# Mutating a minibinder against a WXG100 protein

The target, a WXG100 family type VII secretion target from Aneurinibacillus migulanus: MGQMRILAELASQVASELQGIGEEYEASGSRAATVMTNVQQGWQTTAKDKVNALYQEAEMSYKFARQYIDETCTMLRQLAIYAEQLAMQEEQKNK

The starting binder, with 91 residues: MSEEEEEKFEEKIEKIVKEGAKKAKKFAKELKELNKKILKAAEDADDDDEVGKKVKKKVKELLEEYKEGEKIVEKFEKIEEKLEKLLKSLR

Structure prediction before any mutation:
Amino acid sequence: MGQMRILAELASQVASELQGIGEEYEASGSRAATVMTNVQQGWQTTAKDKVNALYQEAEMSYKFARQYIDETCTMLRQLAIYAEQLAMQEEQKNK
Amino acid sequence: MSEEEEEKFEEKIEKIVKEGAKKAKKFAKELKELNKKILKAAEDADDDDEVGKKVKKKVKELLEEYKEGEKIVEKFEKIEEKLEKLLKSLR
Repeated sequence: MGQMRILAELASQVASELQGIGEEYEASGSRAATVMTNVQQGWQTTAKDKVNALYQEAEMSYKFARQYIDETCTMLRQLAIYAEQLAMQEEQKNK
Repeated sequence: MSEEEEEKFEEKIEKIVKEGAKKAKKFAKELKELNKKILKAAEDADDDDEVGKKVKKKVKELLEEYKEGEKIVEKFEKIEEKLEKLLKSLR
């Protein structure tokens, strides 16, 4: 197997591992959102507004981290596709 | 493929993973600071009745979920380290 195919498989494997990590991360964030819905329904003080504002900041930061995991996965998959195309072109030239 | 072209692809793979890990770490640090502020705001609330105690407990559950999210960034860094070792073995 050519070196470029090995690199394509490596990039694809890393993207798949990151995708799994992203799914675990999203599941944890969904549970956090459910907890905060329960807090918002049961808490009727002015302190609720401060906690909710801070949670909104935390939720945004959490989502940005997920976005970068997804972007990294996308870039690696695109690189793997390109590497596979180059490997195919090299193999056809050697026929 | 020339050895130079293969090295450029290796560098692209490393750069992509390194930049992603760096960005994820930045947001994990921000999340850690926000978790401290959320806990402090909940503890500073003057609600010592049974409802207030239950709400403070739920805030701690929220923070535990966010701590699990922080561990995912560590897994990303470990992937970066594994990638570096694998690419060095190809050279």

The site is a long, mostly helical surface. The binder's first helix runs past target Leu7, Leu79, Leu76, Tyr68, Ala58 and Leu54. Its second returns from the target's Trp43 loop past target Ala32, Arg31, Ile21, Leu18 and Leu10.

Every structure and outcome here is computed, not measured. Each variant is made from, and compared with, the template: the best design so far, initially the starting binder.

## p.Leu34Phe

Does binding survive p.Leu34Phe intact? Yes, the prediction is essentially unchanged. In the first helix, leucine and phenylalanine both rest against target Glu57 and Ala58. The ring apparently fits but finds no new partner, and the template keeps leucine.

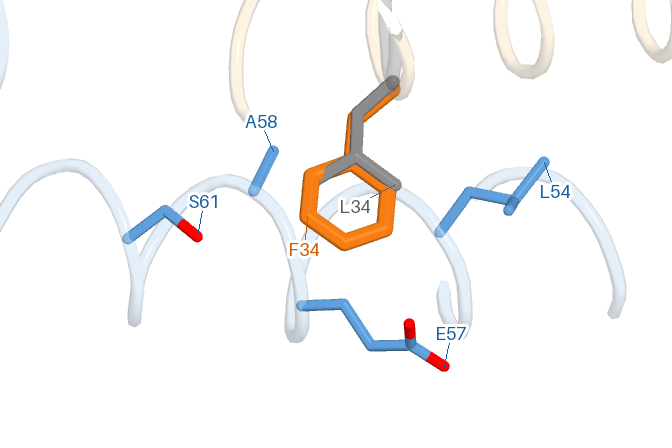
Binder p.Leu34Phe near target Glu57 and Ala58, with the old side chain gray, the new one orange and target residues blue. Throughout, dashed lines are the polar contacts of just the one model drawn; only those that persist from model to model count as bonds in the text.

## p.Ile38Tyr

Does p.Ile38Tyr damage binding? It does; predicted binding suffers severely. Binder Ile38, a turn further along, lies against target Leu54, whereas the tyrosine variant cannot be placed reliably on the target. A long ring with a polar tip may not fit this hydrophobic contact.

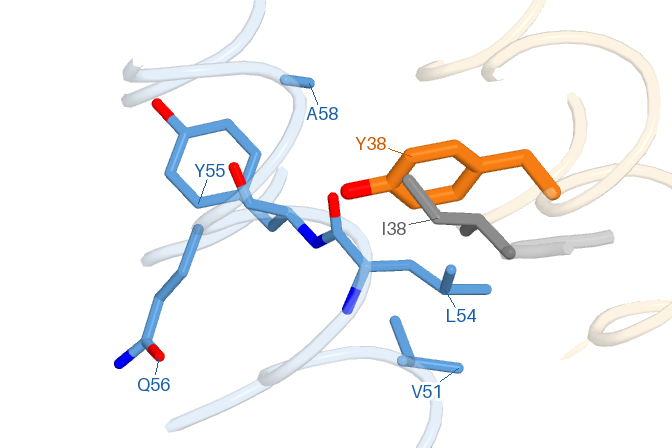
Binder p.Ile38Tyr with target Val51, Leu54 and Tyr55.

## p.Lys37Arg

Would one expect p.Lys37Arg to bind less well than the template? No, comparable binding is predicted. Both side chains lean on target Leu54 from the first helix, and both offer a hydrocarbon stem with a positive tip. The exchange is not carried forward.

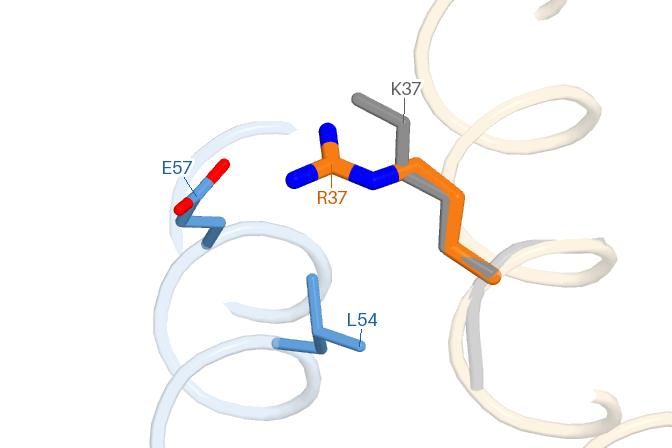
Binder p.Lys37Arg beside target Leu54 and Glu57.

## p.Gly20Asn

Does p.Gly20Asn retain, exceed or fall short of the template's binding? It is predicted to retain it. Binder Gly20, in the first helix, only grazes target Thr72; asparagine hydrogen-bonds to that threonine and meets target Tyr68. Shifts in the hydrophobic contacts of binder Ile13 and Ile16 may offset the gain. Glycine stays.

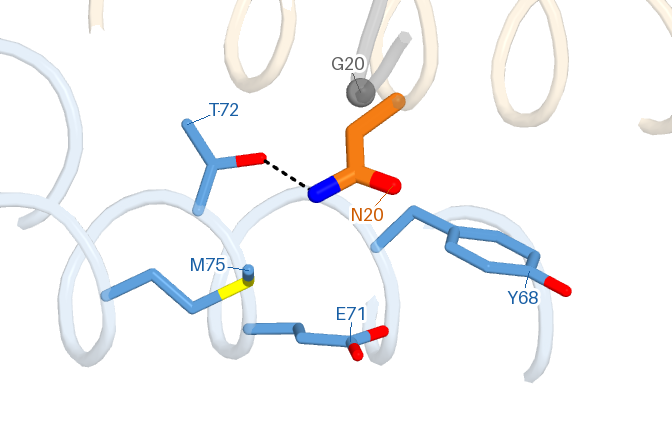
Binder p.Gly20Asn near target Tyr68 and Thr72.

## p.Tyr66Asp

Would p.Tyr66Asp leave the binder binding any differently? No, essentially no differently in the prediction. Binder Tyr66, in the second helix, nestles among target Ala32, Tyr55, Ala58 and Tyr62, while aspartate keeps no lasting contact. New contacts, including binder Ile38 with target Tyr55, might compensate, but the tolerance is not clearly explained. The template keeps tyrosine.

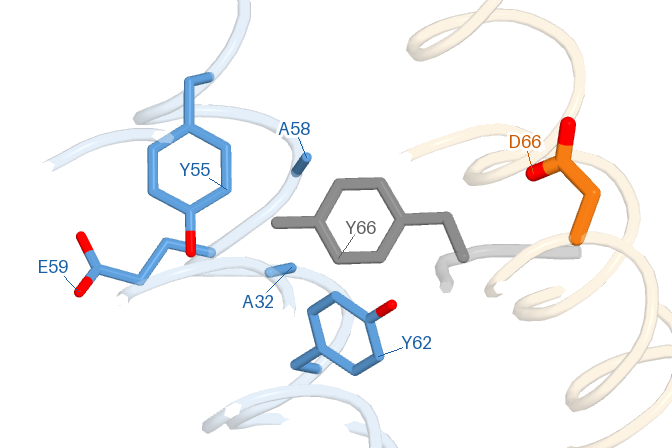
Binder p.Tyr66Asp among target Ala32, Tyr55, Ala58 and Tyr62.

## p.Glu6Val

Is p.Glu6Val likely to improve, impair or maintain binding? It is predicted to improve it, and this variant becomes the template. Early in the first helix, both residues touch target Gln3, so the partners alone do not explain the gain. An uncharged side chain may better suit a spot close to the target's hydrophobic Met4 and Leu7.

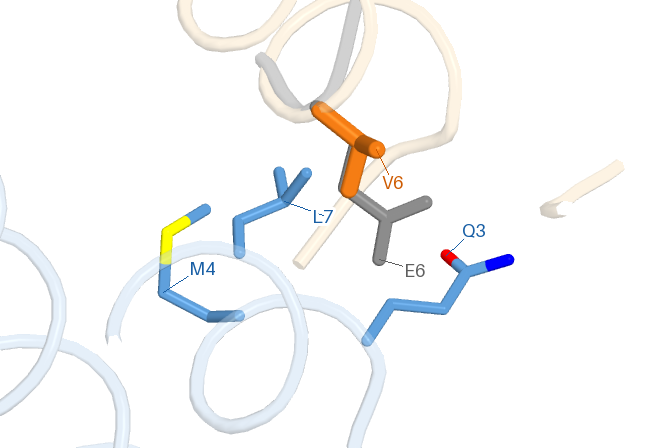
Binder p.Glu6Val beside target Gln3, Met4 and Leu7.

## p.Glu10Leu

Does binding come through p.Glu10Leu intact? No, it is predicted to weaken sharply. Binder Glu10, a turn beyond Val6, lies against target Leu7; with leucine, no dependable arrangement of the complex emerges. Pairing two leucines looks reasonable, and the contacts do not explain the loss. Glutamate stays.

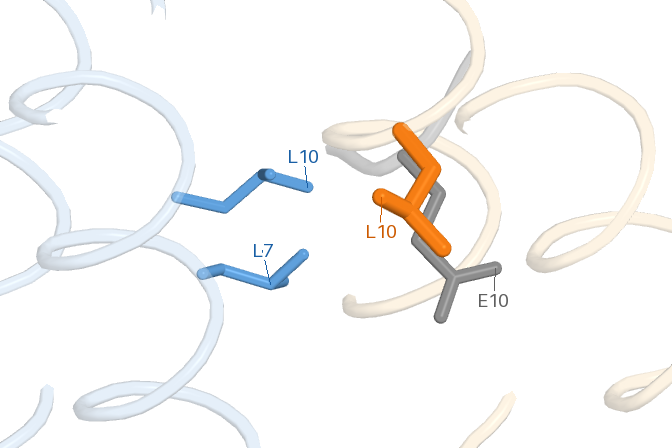
Binder p.Glu10Leu with target Leu7 and Leu10.

## p.Val17His

Is p.Val17His damaging to binding? It is; the predicted loss is large. Binder Val17 meets target Leu76 from the first helix, but with histidine the binder's placement becomes uncertain. A larger, polar ring probably suits this hydrophobic spot poorly, so valine remains.

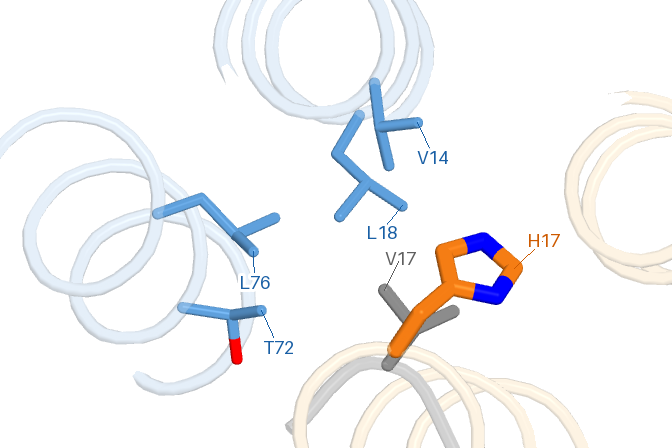
Binder p.Val17His with target Val14, Leu18 and Leu76.

## p.Ala42Trp

Should one expect p.Ala42Trp to bind less well than the template? Yes, much weaker binding is predicted. Binder Ala42, late in the first helix, just brushes target Val51. Tryptophan reaches target Val39, Trp43 and Val51, but binder Lys54 and Lys58 lose their hold on target Trp43. The bulky ring seems to displace existing contacts as it makes its own.

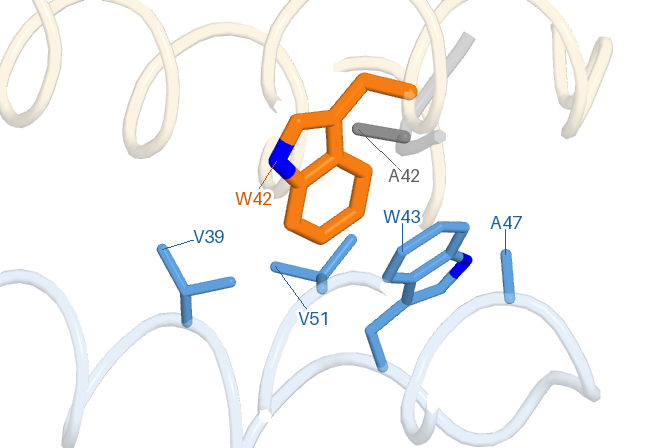
Binder p.Ala42Trp among target Val39, Trp43 and Val51.

## p.Phe9Leu

Does p.Phe9Leu match, exceed or fall short of the template's binding? It is predicted to fall short. In the template's first helix, Phe9 contacts target Met4, Leu7, Leu79 and Tyr82. Leucine keeps the aliphatic partners and adds target Ala83, but loses Tyr82. The broader aromatic ring probably fills this patch better, and it stays.

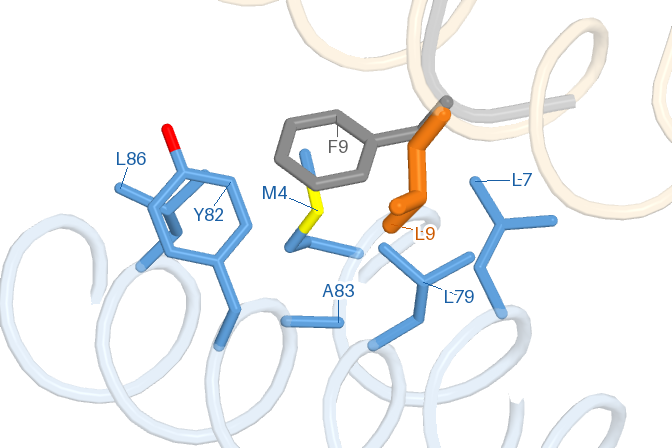
Binder p.Phe9Leu among target Met4, Leu7, Leu79, Tyr82 and Ala83.

## p.Phe76Val

Would p.Phe76Val change how the binder holds the target? Yes, it is predicted to bind far more weakly. Binder Phe76 reaches from the second helix to target Leu18, Ile69 and Thr72, whereas valine only skims target Ile21. The short side chain likely leaves a hydrophobic pocket unfilled, and the template is unchanged.

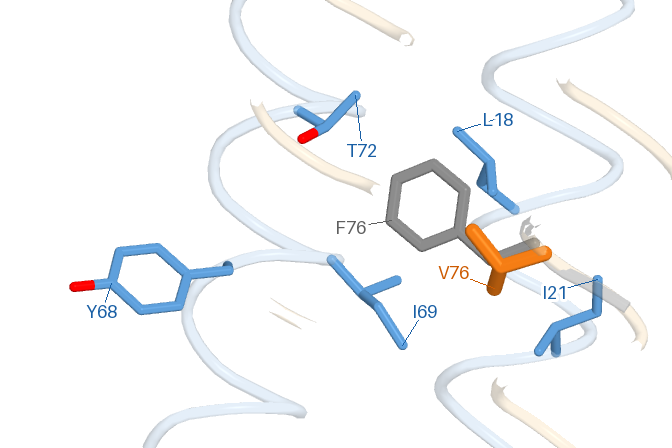
Binder p.Phe76Val with target Leu18, Ile21, Ile69 and Thr72.

## p.Glu65Ile

Would p.Glu65Ile improve, impair or maintain binding? It is predicted to improve it, and joins Val6 in the template. Binder Glu65, in the second helix, touches target Ala32 and forms a salt bridge with target Arg31. Isoleucine lies against both and against target Ser28, while binder Glu68 takes over the salt bridge. The interface thus seems to gain hydrophobic packing while keeping a charge pair.

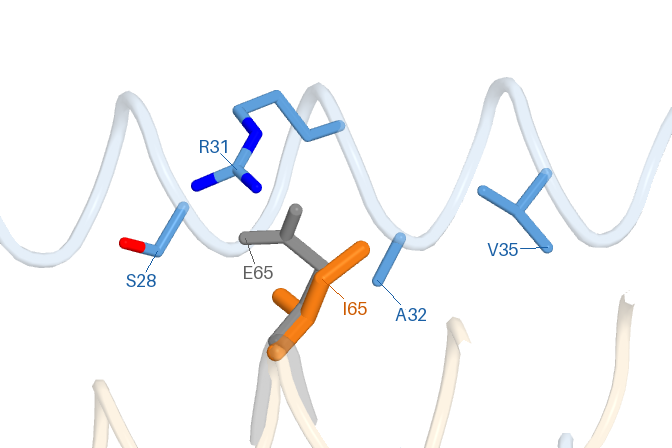
Binder p.Glu65Ile beside target Ser28, Arg31 and Ala32.

## p.Glu30Ile

Does binding survive p.Glu30Ile? No, the prediction shows a steep decline. Binder Glu30, in the first helix, makes only glancing contact with target Ser61, and isoleucine has no consistent partner. These contacts cannot account for so large an effect, though an exposed hydrophobic group might favor a different placement. Glutamate is kept.

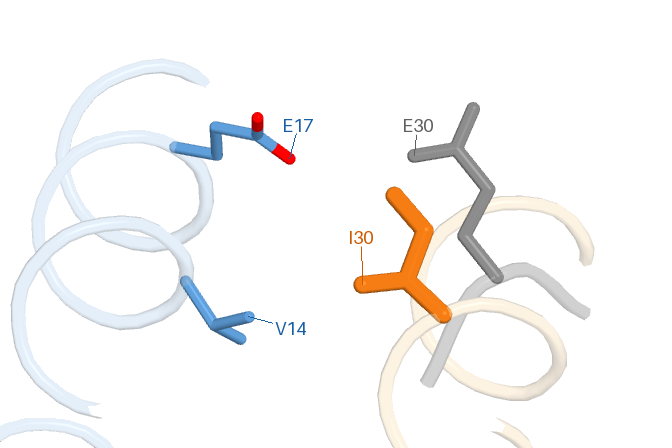
Binder p.Glu30Ile with target Val14 and Glu17, the old binder laid onto the new pose.

## p.Lys58Met

Does p.Lys58Met harm binding? It doesn't; predicted binding is stable. From the second helix, binder Lys58 touches target Val35 and Val39, while methionine touches target Asn38 and Val39. A long, flexible side chain seems sufficient with or without the charge. The template keeps lysine.

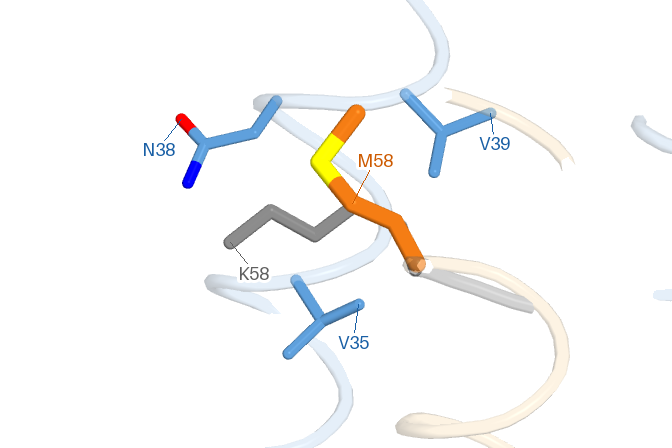
Binder p.Lys58Met beside target Val35, Asn38 and Val39.

## p.Tyr66Glu

Is p.Tyr66Glu expected to bind less well than the template? Yes, far weaker binding is predicted. The tyrosine's contacts with target Ala32, Tyr55, Ala58 and Tyr62 dwindle to a faint touch on Tyr62.

Lost packing cannot be the whole reason, because aspartate also gave up these contacts and was tolerated. That variant predates binder Val6 and Ile65, so either the changed background or glutamate's extra length could matter. Tyrosine stays.

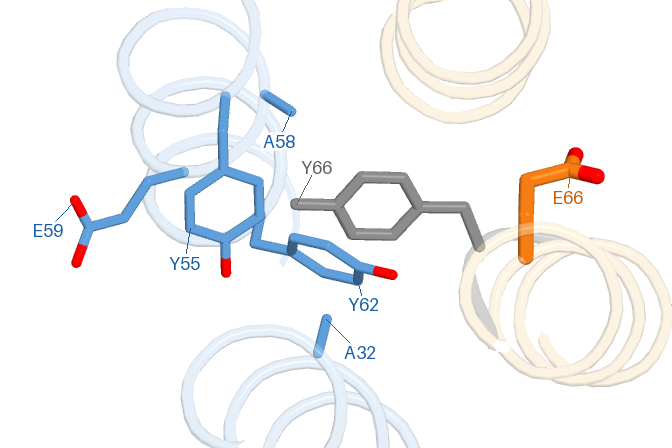
Binder p.Tyr66Glu among target Ala32, Tyr55, Ala58 and Tyr62.

## p.Phe76Trp

Does p.Phe76Trp retain, surpass or fall short of the template's binding? It falls far short in the prediction. Tryptophan meets the same target residues as phenylalanine: Leu18, Ile69 and Thr72. However, binder Phe27 trades target Phe64 and Tyr68 for Tyr25 and Tyr62, suggesting that the larger ring shifts the binder. Together with the valine result, this points to a pocket sized for phenylalanine.

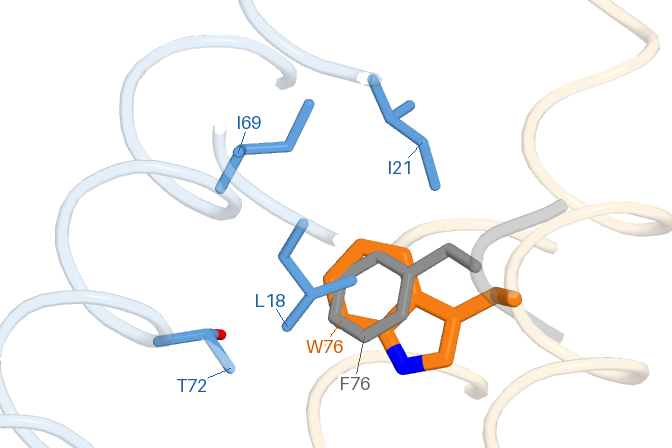
Binder p.Phe76Trp with target Leu18, Ile69 and Thr72.

## p.Val51Leu

Would p.Val51Leu make any difference to binding? No, essentially none is predicted. Binder Val51, early in the second helix, touches target Trp43, while leucine only brushes target Gly42. This peripheral contact appears dispensable, though the template retains valine.

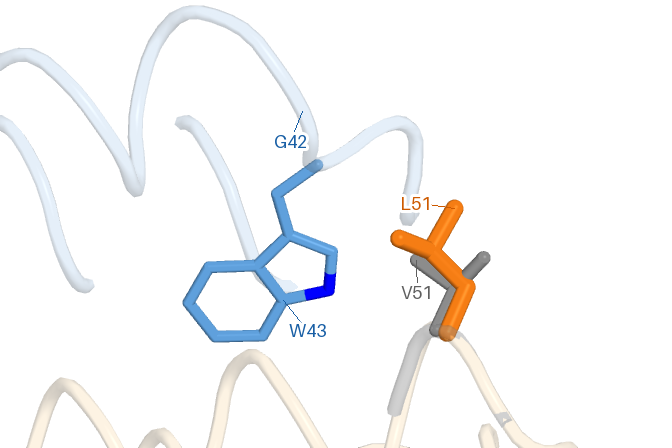
Binder p.Val51Leu near target Gly42 and Trp43.

## p.Glu5Asp

Is p.Glu5Asp likely to improve, impair or maintain binding? It is predicted to maintain it. Near the start of the first helix, either acid hardly reaches target Met4. Shortening the side chain preserves its charge and appears to disturb little. The mutation is not adopted.

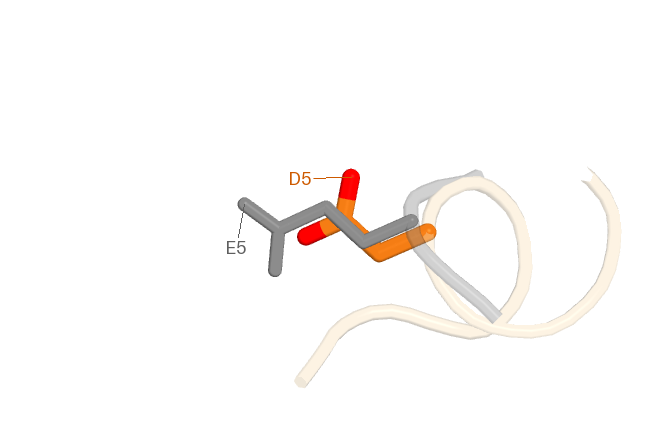
Binder p.Glu5Asp, with no target residue close enough to be drawn.

## p.Phe27Glu

Does binding survive p.Phe27Glu intact? Yes, it is predicted to improve, and the variant becomes the template. Binder Phe27, midway along the first helix, lies against target Ser61, Phe64, Ala65 and Tyr68. Glutamate keeps these partners and adds a hydrogen bond to Ser61. Its hydrocarbon stem may supply enough packing while its carboxylate engages the serine.

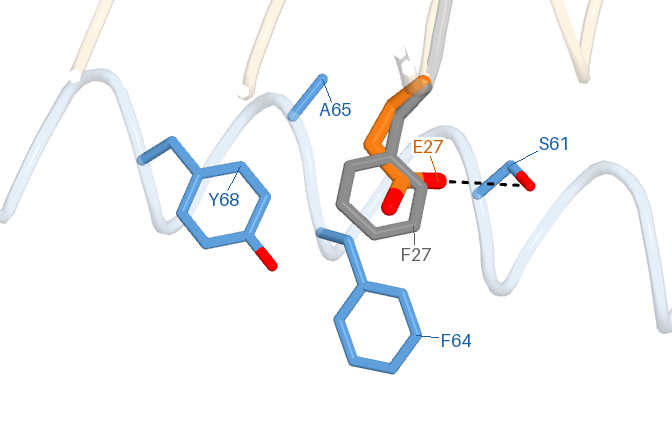
Binder p.Phe27Glu among target Ser61, Phe64, Ala65 and Tyr68.

## The resulting design

The best design overall is p.Glu6Val/p.Phe27Glu/p.Glu65Ile. Its interface is modelled with confidence, and its predicted binding is far better than that of the starting binder.

Its sequence is: MSEEEVEKFEEKIEKIVKEGAKKAKKEAKELKELNKKILKAAEDADDDDEVGKKVKKKVKELLEIYKEGEKIVEKFEKIEEKLEKLLKSLR

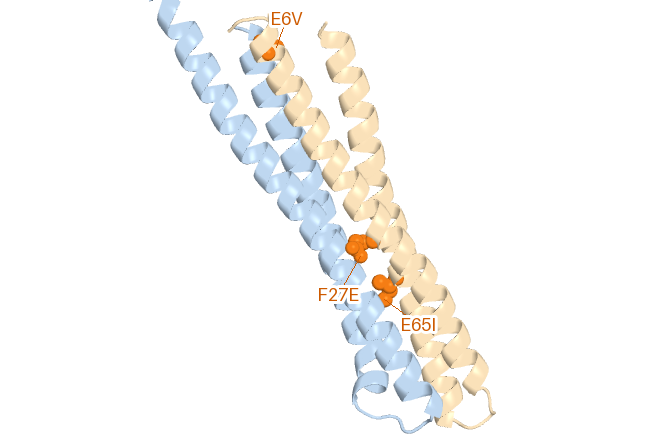
The final complex, with the target pale blue, the binder pale orange and the side chains that differ from the start as orange spheres.

## What this target wants from a binder

The predictions favor hydrophobic side chains of well-matched size along both helices. Phenylalanine is preferred at binder position 9, against target Met4, Leu79 and Tyr82, and at position 76, against target Leu18, Ile69 and Thr72. Compact aliphatic residues suit binder position 17, facing target Leu76, and position 38, facing target Leu54. Tyrosine is the safer choice at binder position 66, although the evidence there is mixed.

The predicted gains come from binder Val6 beside target Gln3, binder Ile65 against target Ser28, Arg31 and Ala32, and binder Glu27 hydrogen-bonded to target Ser61. Binder Glu68 supplies the charge partner for target Arg31. Binder positions 5, 20, 34, 37, 51 and 58 accept the substitutions tried without a clear benefit.

The predictions argue against the bulky rings tried at binder positions 17, 38 and 42, against shrinking or enlarging binder Phe76, and against replacing binder Glu10 or Glu30 with branched hydrophobic residues. Neither added hydrophobicity nor added contact is favored in itself: each side chain has to suit its own patch of the target without unsettling the rest of the interface.